The target is NADH-quinone oxidoreductase subunit C 1, from Archaea.

Target sequence: MTENKQELTHEVLEELKSEFGDKIVEAEVKRKTRLRIKINGENVFDIADYLKNKLDFDHLSSIASVDYPETFEVVYHIWSYPRKILIQVNALVDKESARIKSLTPLWKSADWHEREVYDMMGIIFEGHPNLKRIFLPEDFKGYPLRKDFKIEPKPWYKED

Starting binder sequence: GVQILRVFQQEDPEEVIAVVIARKGRDFFLVRIETPKDPDDPITLADIERLARDRLRGVPPDALAERSRISVAPLPRDLPIAKEALAQ

Computed backbone of the complex, before any changes:
């Protein structure tokens, strides 16, 4: 029996649209086994839980972030070993609150990924058991991956 | 020389922003790089690492470095990654 990978990817998207409706703000089948969705960050836990527990997306591959003029965006890459499908989830996060639910209840690997994003971007992952900086000192002023970050004049070295 | 310890980056439609954590001798640095995107000449991880290494070594800027915004800040030696590196 020959497997139709594009049809399987489309079926995943149809399941998501059926379950979540207009909470799927944008969706794109990028390749036969690559899917992208955009959502509001308030819905990330429910959608990720559904992906893991109903659609067999059993592996969180990465968490990254983007600083757009009006919003932050947290970008999740989540893999299904049974389906051989990668989904990219782009979650919009309000810049004033800079908060989104932690996915550590779903995947252990979220622990380290969320700490990296917090350290560099200052996004708070609510419910993370130990959300502390990894690479920068705890008293480091600011979040250096943000577009508005400015290096303070000579706190530690002379330019000449 | 210069040892690259970690690279972070983000992209949007207009630019790549990278943060590089690096060691030069016994000192640690954050190097922040902002580079406009060029679809005919995409920036790579190797390019980001080279830009940081060259800036910390004082190498004169090439064309990519000149169109980039590169900032450097020192980091203290009491960082977890710095403590591990210095214990070697």
């Amino acid at each position: 029996m020959t497997e139709n990978k594009q049809e399987l990817t489309h079926e995943v998207l149809e399941e998501l649209k059926s379950e979540f409706g207009d909470k799927i703000v944008e969706a794109e089948v990028k390749r036969k086994t690559r899917l992208r969705i955009k959502i509001n960050g308030e819905n990330v836990f429910d959608i990720a839980d559904y992906l893991k527990n109903k659609l067999d997306f059993d592996h969180l591959s990465s968490i990254a972030s983007v600083d757009y003029p009006e919003t932050f965006e947290v970008v999740y890459h989540i893999w299904s070993y049974p389906r051989k499908i990668l989904i990219q989830v782009n979650a919009l996060v309000d810049k004033e609150s800079a908060r989104i639910k932690s996915l550590t209840p779903l995947w252990k690997s979220a622990d380290w990924h969320e700490r990296e994003v917090y350290d560099m971007m200052g996004i708070i992952f609510e419910g993370h058991p130990n959300l502390k900086r990894i690479f920068l000192p705890e008293d480091f002023k600011g979040y250096p991956l943000r577009k508005d970050f400015k290096i303070e004049p000579k706190p530690w070295y002379k330019e000449d | 020389g210069v040892q690259i310890l970690r690279v972070f980056q983000q992209e949007d439609p207009e630019e790549v922003i990278a943060v590089v954590i690096a060691r030069k001798g016994r000192d640690f640095f954050l190097v922040r790089i902002e580079t406009p995107k060029d679809p005919d000449d995409p920036i790579t991880l190797a390019d980001i690492e080279r830009l940081a290494r060259d800036r910390l070594r004082g190498v004169p800027p090439d064309a990519l470095a000149e169109r980039s915004r590169i900032s450097v800040a020192p980091l203290p030696r009491d960082l977890p990654i710095a403590k591990e590196a210095l214990a070697q």

The structures and binding effects described here are all computed, and none has been measured in an experiment.

Trial 1 makes one swap in the starting design, E11S, on the binder's first strand. Predicted affinity is higher, so the design with S11 becomes the incumbent. E11 sits at the edge of the interface, only just within reach of the target's V66. S11 is equally peripheral, near V66 and Y68 of the target. Elsewhere, the binder's L30 gains contact with the target's L136. One possible reason for the gain is that a small, neutral side chain suits the neighborhood of a hydrophobic valine better than a charged one does.

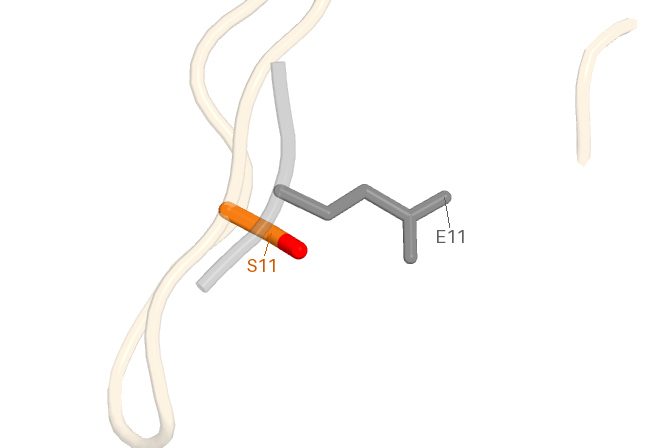
Close-up of E11S, with the old side chain in gray and the new one in orange; no target residue (blue) is close enough to be drawn. Dashes in these pictures mark polar contacts in a single prediction; the text follows the consensus of the predictions, so the two can differ.

Trial 2 brings A73E, on the binder's fourth strand. The predicted effect is neutral, and the incumbent stays. A73 is a small side chain resting against the target's I151. E73 has only loose contact with I151 and F140 of the target, while the binder's A65 and I70 pick up contact with the target's W156. A likely reading is that a charged group gains little beside hydrophobic residues, and that the new contacts nearby make up for what is lost.

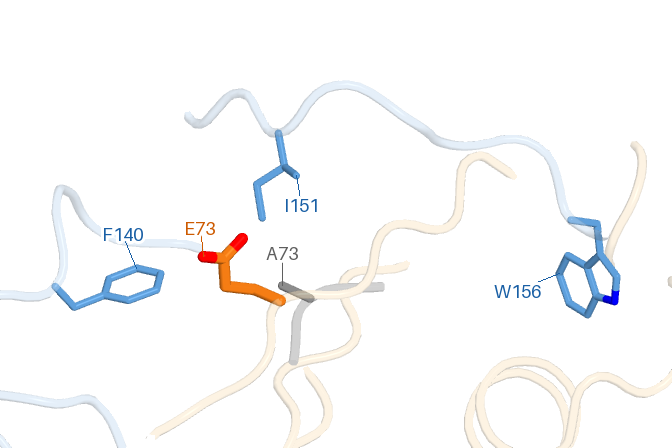
Close-up of A73E, with the target's F140, I151 and W156.

Trial 3 combines R6H + V19Y, on the binder's first and second strands. The modelled interaction gets much weaker, and the incumbent is kept. In the incumbent, R6 forms a salt bridge with the target's E116 and lies against F135, while V19 nestles among the target's M120, P144 and L145. With both swaps in place the model no longer settles on a trustworthy arrangement, so there are no new contacts to compare. Tyrosine is much bulkier than valine and may not fit where V19 sits, but the two swaps cannot be separated here.

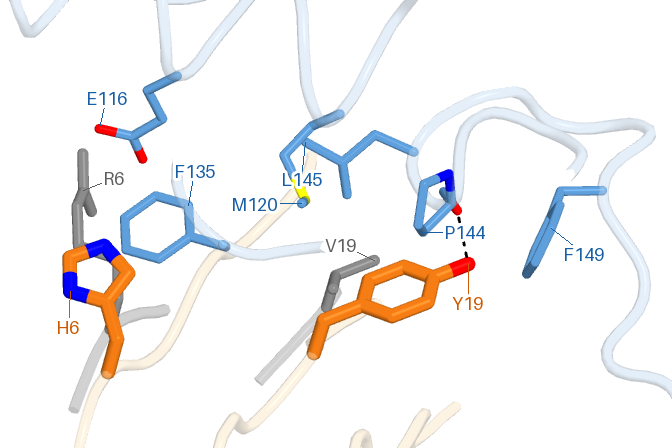
Close-up of R6H and V19Y, with the target's E116, M120, F135, P144, L145 and F149.

Trial 4 pairs L30M + R32Y, both on the binder's third strand. The calculation disfavors the pair, and the incumbent remains. M30 touches the same target residues as L30 did: L136, F140 and P144. The change at position 32 is greater. The side chain of R32 hydrogen-bonds to the target's backbone at P144 and R146 and rests on F149. Y32 keeps the hydrophobic contact and adds I151, but makes neither hydrogen bond. That loss probably matters, although the binder's D12 and A73 also lose contacts, with the target's Y68 and I151.

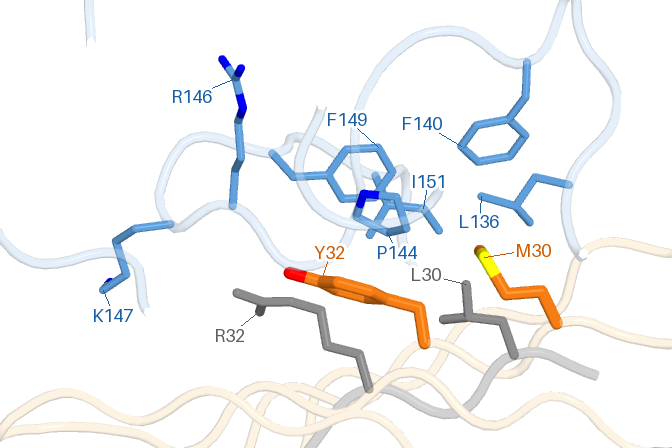
Close-up of L30M and R32Y, with the target's L136, F140, P144, R146, K147, F149 and I151.

Trial 5 joins E84A + A87R, both on the binder's third helix. Predicted affinity is essentially unchanged, and the incumbent stands. E84 comes only loosely near the target's W112, and A84 reaches nothing consistently. Position 87 has no lasting contact with the target, whether it holds alanine or arginine. Side chains with so little to touch probably have little to gain or lose.

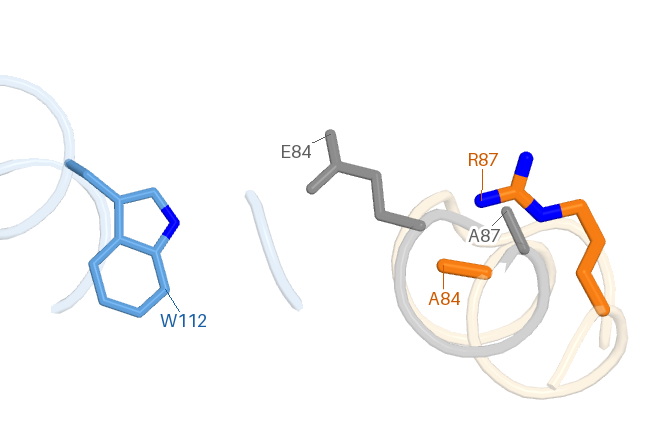
Close-up of E84A and A87R, with the target's W112.

Trial 6 couples Q9L on the first strand with I81V on the third helix. The calculation sees no real difference, so the incumbent carries on. Residue 9 stays at the margin, near the target's S65 and L145, as glutamine or as leucine. I81 lies against the target's W112, I134 and F135, while the shorter V81 keeps only F135. The shared contact with F135 may be the one that counts, since losing the other two leaves the prediction level.

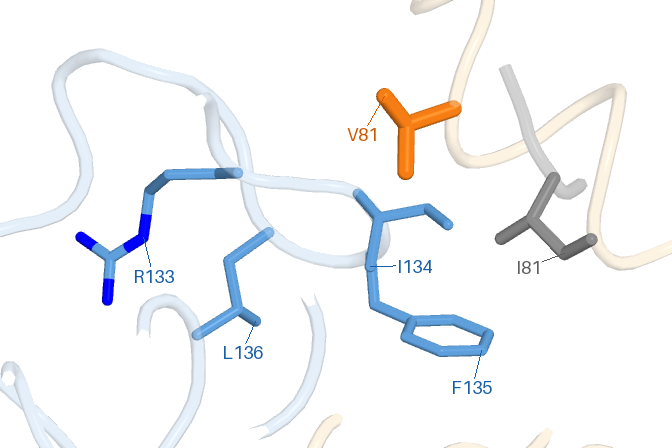
Close-up of I81V, with the old binder laid onto the new pose and the target's R133, I134, F135 and L136.

Trial 7 introduces Q10K + R32K + P74S, on the binder's first, third and fourth strands. The predicted effect is negative, and the incumbent is retained. The side chain of Q10 hydrogen-bonds to the target's backbone at both D67 and L145, and touches V66, M121 and L145. K10 keeps the bond at L145 but loses the one at D67, along with the contact with V66. K32 still bonds to the backbone at P144 and R146 and adds F149, while residue 74 has no steady contact before or after. The lost bond at D67 is a plausible cause, though the binder's D12 also leaves the target's Y68 and the three swaps arrive together.

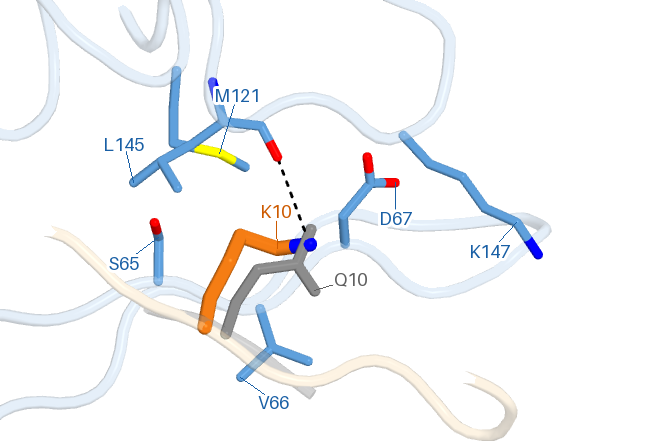
Close-up of Q10K, with the target's S65, V66, D67, M121, L145 and K147.

Trial 8 groups F8Y + V19I + S71A, on the first, second and fourth strands. Predicted affinity is lower, and the incumbent holds its place. F8 sits among the target's E116, M120, F135 and L145. Y8 gains a hydrogen bond to E116 but gives up L145. I19 and A71 keep the contacts of the residues they replace: M120, P144 and L145 for the first, I151 for the second. The polar hydroxyl of Y8 may suit this largely hydrophobic site less well, but D12 and A73 of the binder also lose contacts, and no single swap can be blamed.

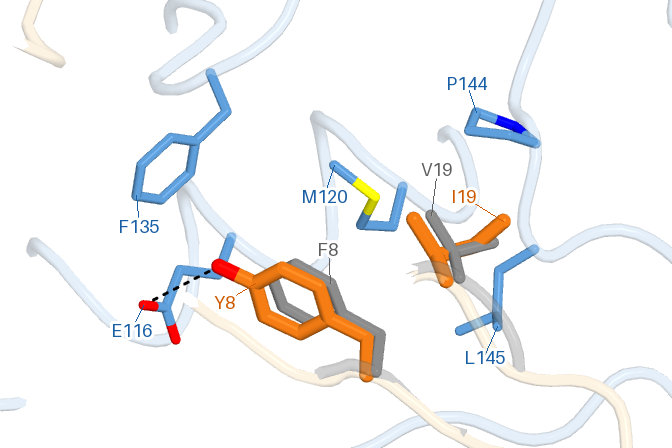
Close-up of F8Y and V19I, with the target's E116, M120, F135, P144 and L145.

Trial 9 assembles Q10T + I21V + P76I, on the first strand, the second strand and a loop. The calculation disfavors this set strongly, and the incumbent is unchanged. T10 is shorter than Q10 and keeps only contact with the target's L145, with both backbone hydrogen bonds gone. V21 no longer reaches the target's F135, and I76 no longer touches P137. Three positions lose contact at once, which fits a large predicted drop without showing how much each contributes.

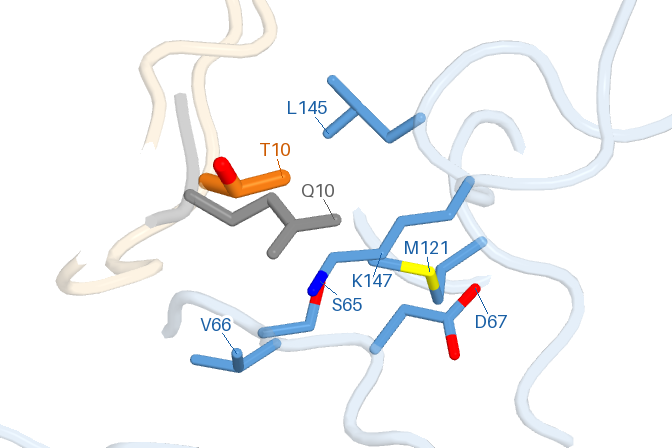
Close-up of Q10T, with the target's S65, V66, D67, M121, L145 and K147.

Trial 10 consists of P76H, in a loop of the binder. Predicted affinity stays level, and the incumbent remains in place. P76 rests against the target's P137, and H76 does the same. Histidine's flat ring can evidently take over this contact in the model, which may be why nothing shifts.

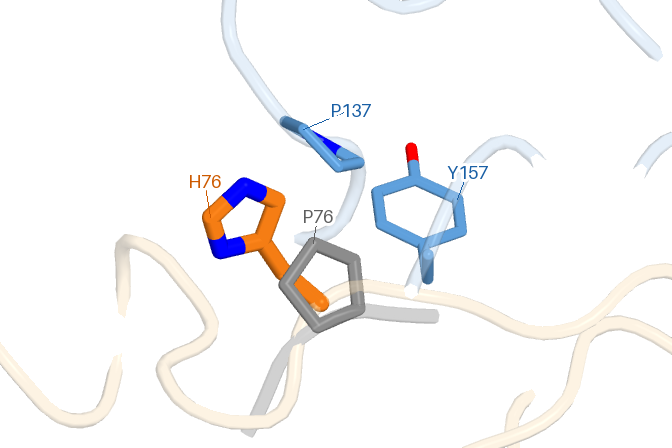
Close-up of P76H, with the target's P137 and Y157.

Trial 11 makes the swap E15R, on the binder's second strand. The modelled interaction is neither stronger nor weaker, and the incumbent stays. E15 lies loosely near the target's K147, an attractive pairing of charges but a distant one. R15, with the same charge as K147, has no steady contact. The binder's I17 meanwhile gains contact with the target's L145, which may offset the small loss.

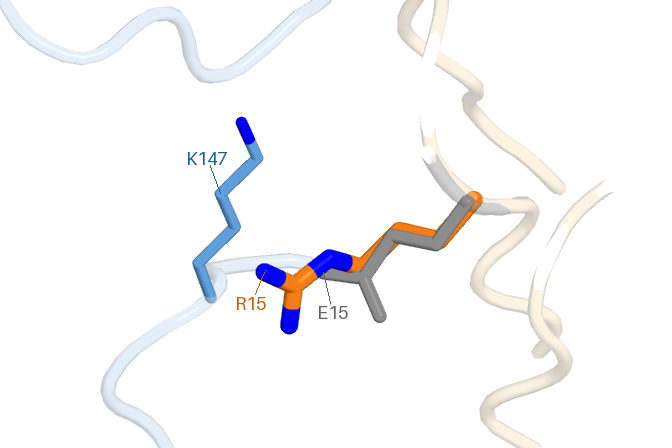
Close-up of E15R, with the target's K147.

Trial 12 puts together Q10F + I17K, on the first and second strands. The predicted effect is strongly negative, and the incumbent is kept. Phenylalanine's side chain cannot make the hydrogen bonds that Q10 makes to the backbone of the target's D67 and L145. I17 lies against the target's K147, where a lysine would bring a second positive charge. Either change could do harm, but the model finds no dependable pose for the pair, so this remains an inference from the old contacts.

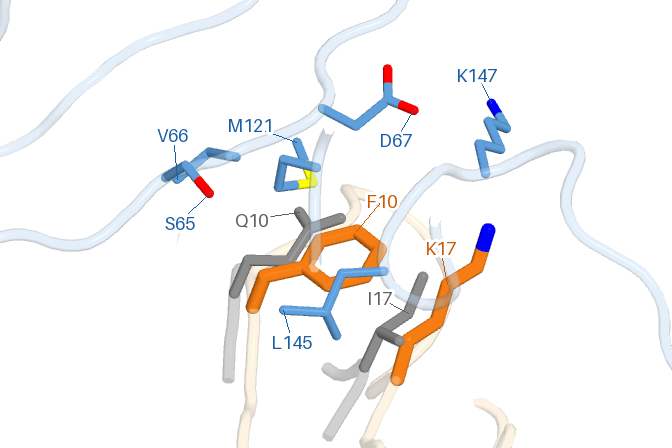
Close-up of Q10F and I17K, with the target's S65, V66, D67, M121, L145 and K147.

Trial 13 unites R6E + Q9T + E84R, two swaps on the first strand and one on the third helix. The calculation favors the trio, which becomes the new incumbent. E6 loses the salt bridge that R6 makes with the target's E116, as like charges must, but still rests on F135. T9 stays marginal, near L145, and R84 has no steady contact. The binder's I17 gains the target's L145, while D12 loses its packing against K147. These contacts do not explain the improvement, and it cannot be assigned to any one swap.

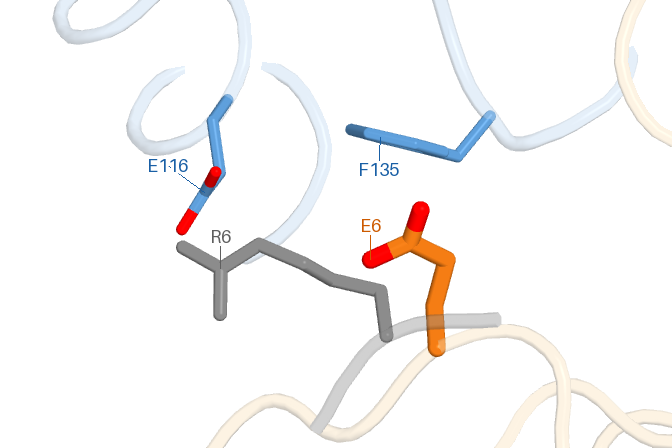
Close-up of R6E, with the target's E116 and F135.

Trial 14 links Q10F + A18Y, on the first and second strands. Predicted affinity is much lower, and the incumbent survives. F10 does touch plenty of the target: S65, D67, M121, L145 and K147. What it lacks is the pair of backbone hydrogen bonds that Q10 makes at D67 and L145. Y18 has no steady contact, where A18 was loosely near L145. It seems that extra contact area does not make up for the lost hydrogen bonds, though A18Y may contribute too.

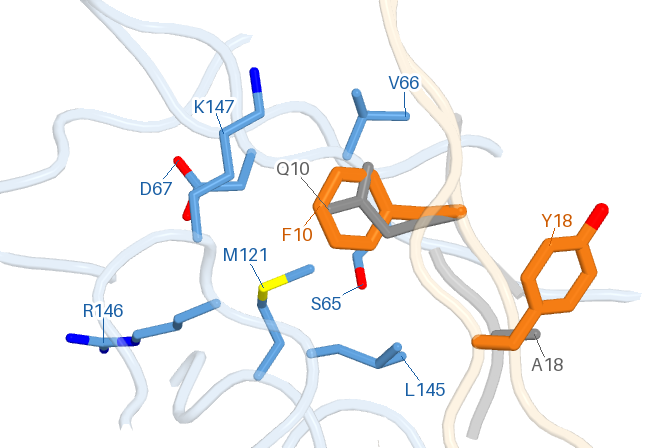
Close-up of Q10F and A18Y, with the target's S65, V66, D67, M121, L145, R146 and K147.

Trial 15 returns to A73E, now in the newer incumbent. The prediction again barely moves, and the incumbent is not replaced. This time E73 is better engaged: it forms a salt bridge with the target's K154 and also touches F140 and I151, where A73 touches I151 alone. Why these added contacts bring no predicted gain is not clear from the model. A salt bridge often pays little overall, because both charges must give up water to form it.

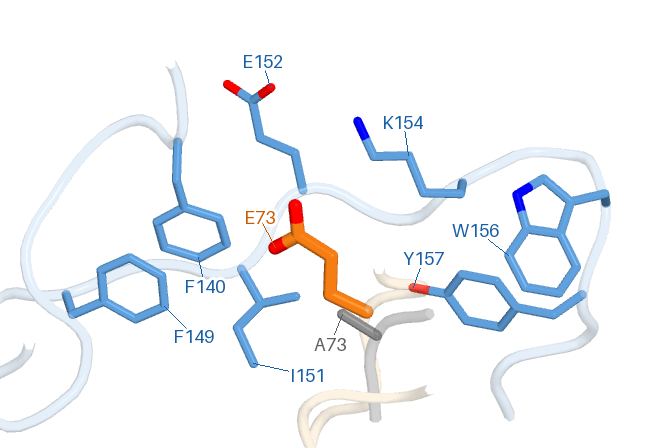
Close-up of A73E, with the target's F140, F149, I151, E152, K154, W156 and Y157.

Trial 16 merges R32K on the third strand with L79A in a loop. The modelled interaction gets stronger, and this design takes over as the incumbent. K32 keeps the side-chain hydrogen bonds to the target's backbone at P144 and R146 and adds one at F149, though it no longer rests on the F149 side chain. A79 is smaller than L79 and keeps P137 but not L136. Nearby, the binder's P80 gains I134 and F135, and E34 forms a salt bridge with K150. V19, I21 and L30 each lose one contact. The added polar contacts may explain the gain, but the swaps share the credit.

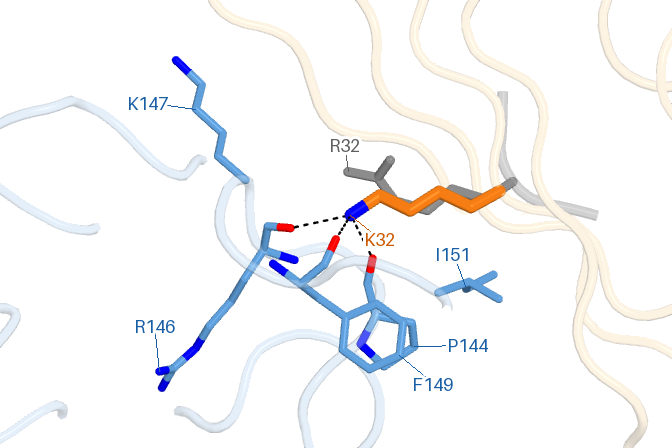
Close-up of R32K, with the target's P144, R146, K147, F149 and I151.

Trial 17 carries L30M alone, on the third strand. It makes no difference to predicted affinity, and the incumbent stays put. L30 touches the target's L136 and P144. M30 keeps P144, gives up L136, and reaches F140, F149 and I151, while the binder's L75 loses F140. Both side chains are hydrophobic and similar in size, which probably explains why one can stand in for the other.

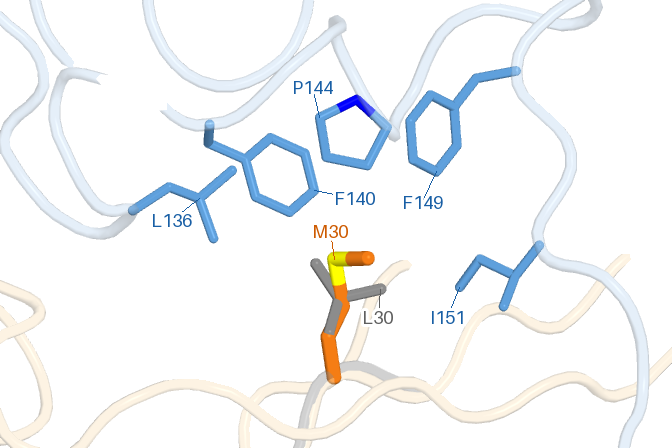
Close-up of L30M, with the target's L136, F140, P144, F149 and I151.

Trial 18 holds Q10E alone, on the first strand. Predicted affinity is lower, and the incumbent is not displaced. E10 keeps the hydrogen bond to the target's backbone at D67 and gains a salt bridge with K147, but loses both the hydrogen bond and the packing at L145. The binder's D12 also loses Y68. With no other swap present, the drop belongs to this one: the neutral amide of glutamine appears to suit the site better than a charged group, even one that finds a partner.

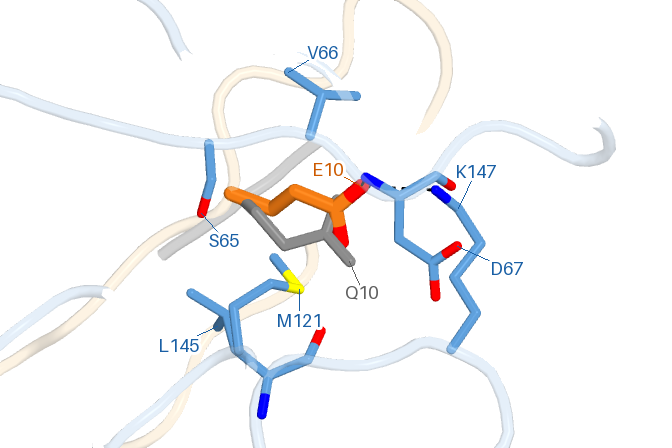
Close-up of Q10E, with the target's S65, V66, D67, M121, L145 and K147.

The best design overall is the one from trial 16. It carries R6E, Q9T, E11S, R32K, L79A and E84R, and its predicted affinity is far higher than that of the starting design.

Final binder sequence: GVQILEVFTQSDPEEVIAVVIARKGRDFFLVKIETPKDPDDPITLADIERLARDRLRGVPPDALAERSRISVAPLPRDAPIAKRALAQ

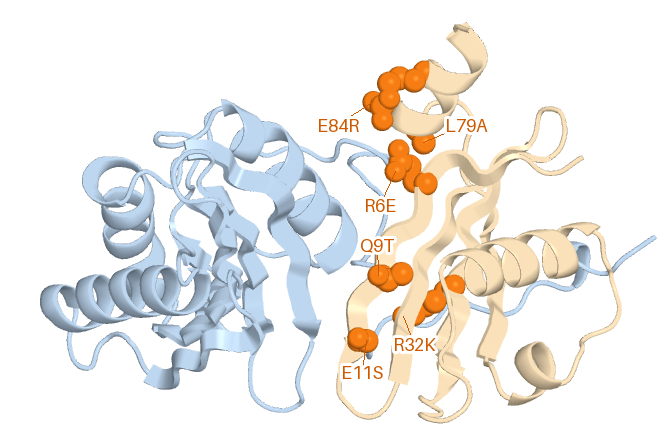
The whole final complex, with the target in pale blue, the binder in pale orange and the side chains that differ from the start as orange spheres.

What does this target want from a binder? The predictions favor, above all, glutamine at position 10, where its side chain hydrogen-bonds to the target's backbone at both D67 and L145. Every replacement tried there, whether lysine, threonine, phenylalanine or glutamate, comes out lower, and glutamate does so on its own. Position 32 seems to want a long, positively charged side chain that can bond to the backbone around P144 and R146. Lysine features in one favored and one disfavored combination, so its own share is uncertain, as is the harm done by tyrosine.

Around these polar anchors, the predictions favor hydrophobic side chains. F8 fills a site beside M120, F135 and L145, and V19 lies against P144 and L145. The changes tried at both came only in disfavored groups, so keeping them is the cautious choice. Position 30 accepts leucine or methionine, and position 81 accepts isoleucine or valine against F135. Position 76 takes proline or histidine against P137, while isoleucine appears only in a strongly disfavored group.

The edges are more forgiving. Position 73 tolerates alanine or glutamate, and position 15 glutamate or arginine. Serine at position 11 is favored on its own, whereas the gains that came with E6, T9, R84 and A79 belong to groups and cannot be divided. The predictions advise against giving up the paired hydrogen bonds at position 10 for a charge or for more surface contact. They also urge caution about a bulky tyrosine at position 19 or a lysine at position 17 facing K147, though neither was tried alone.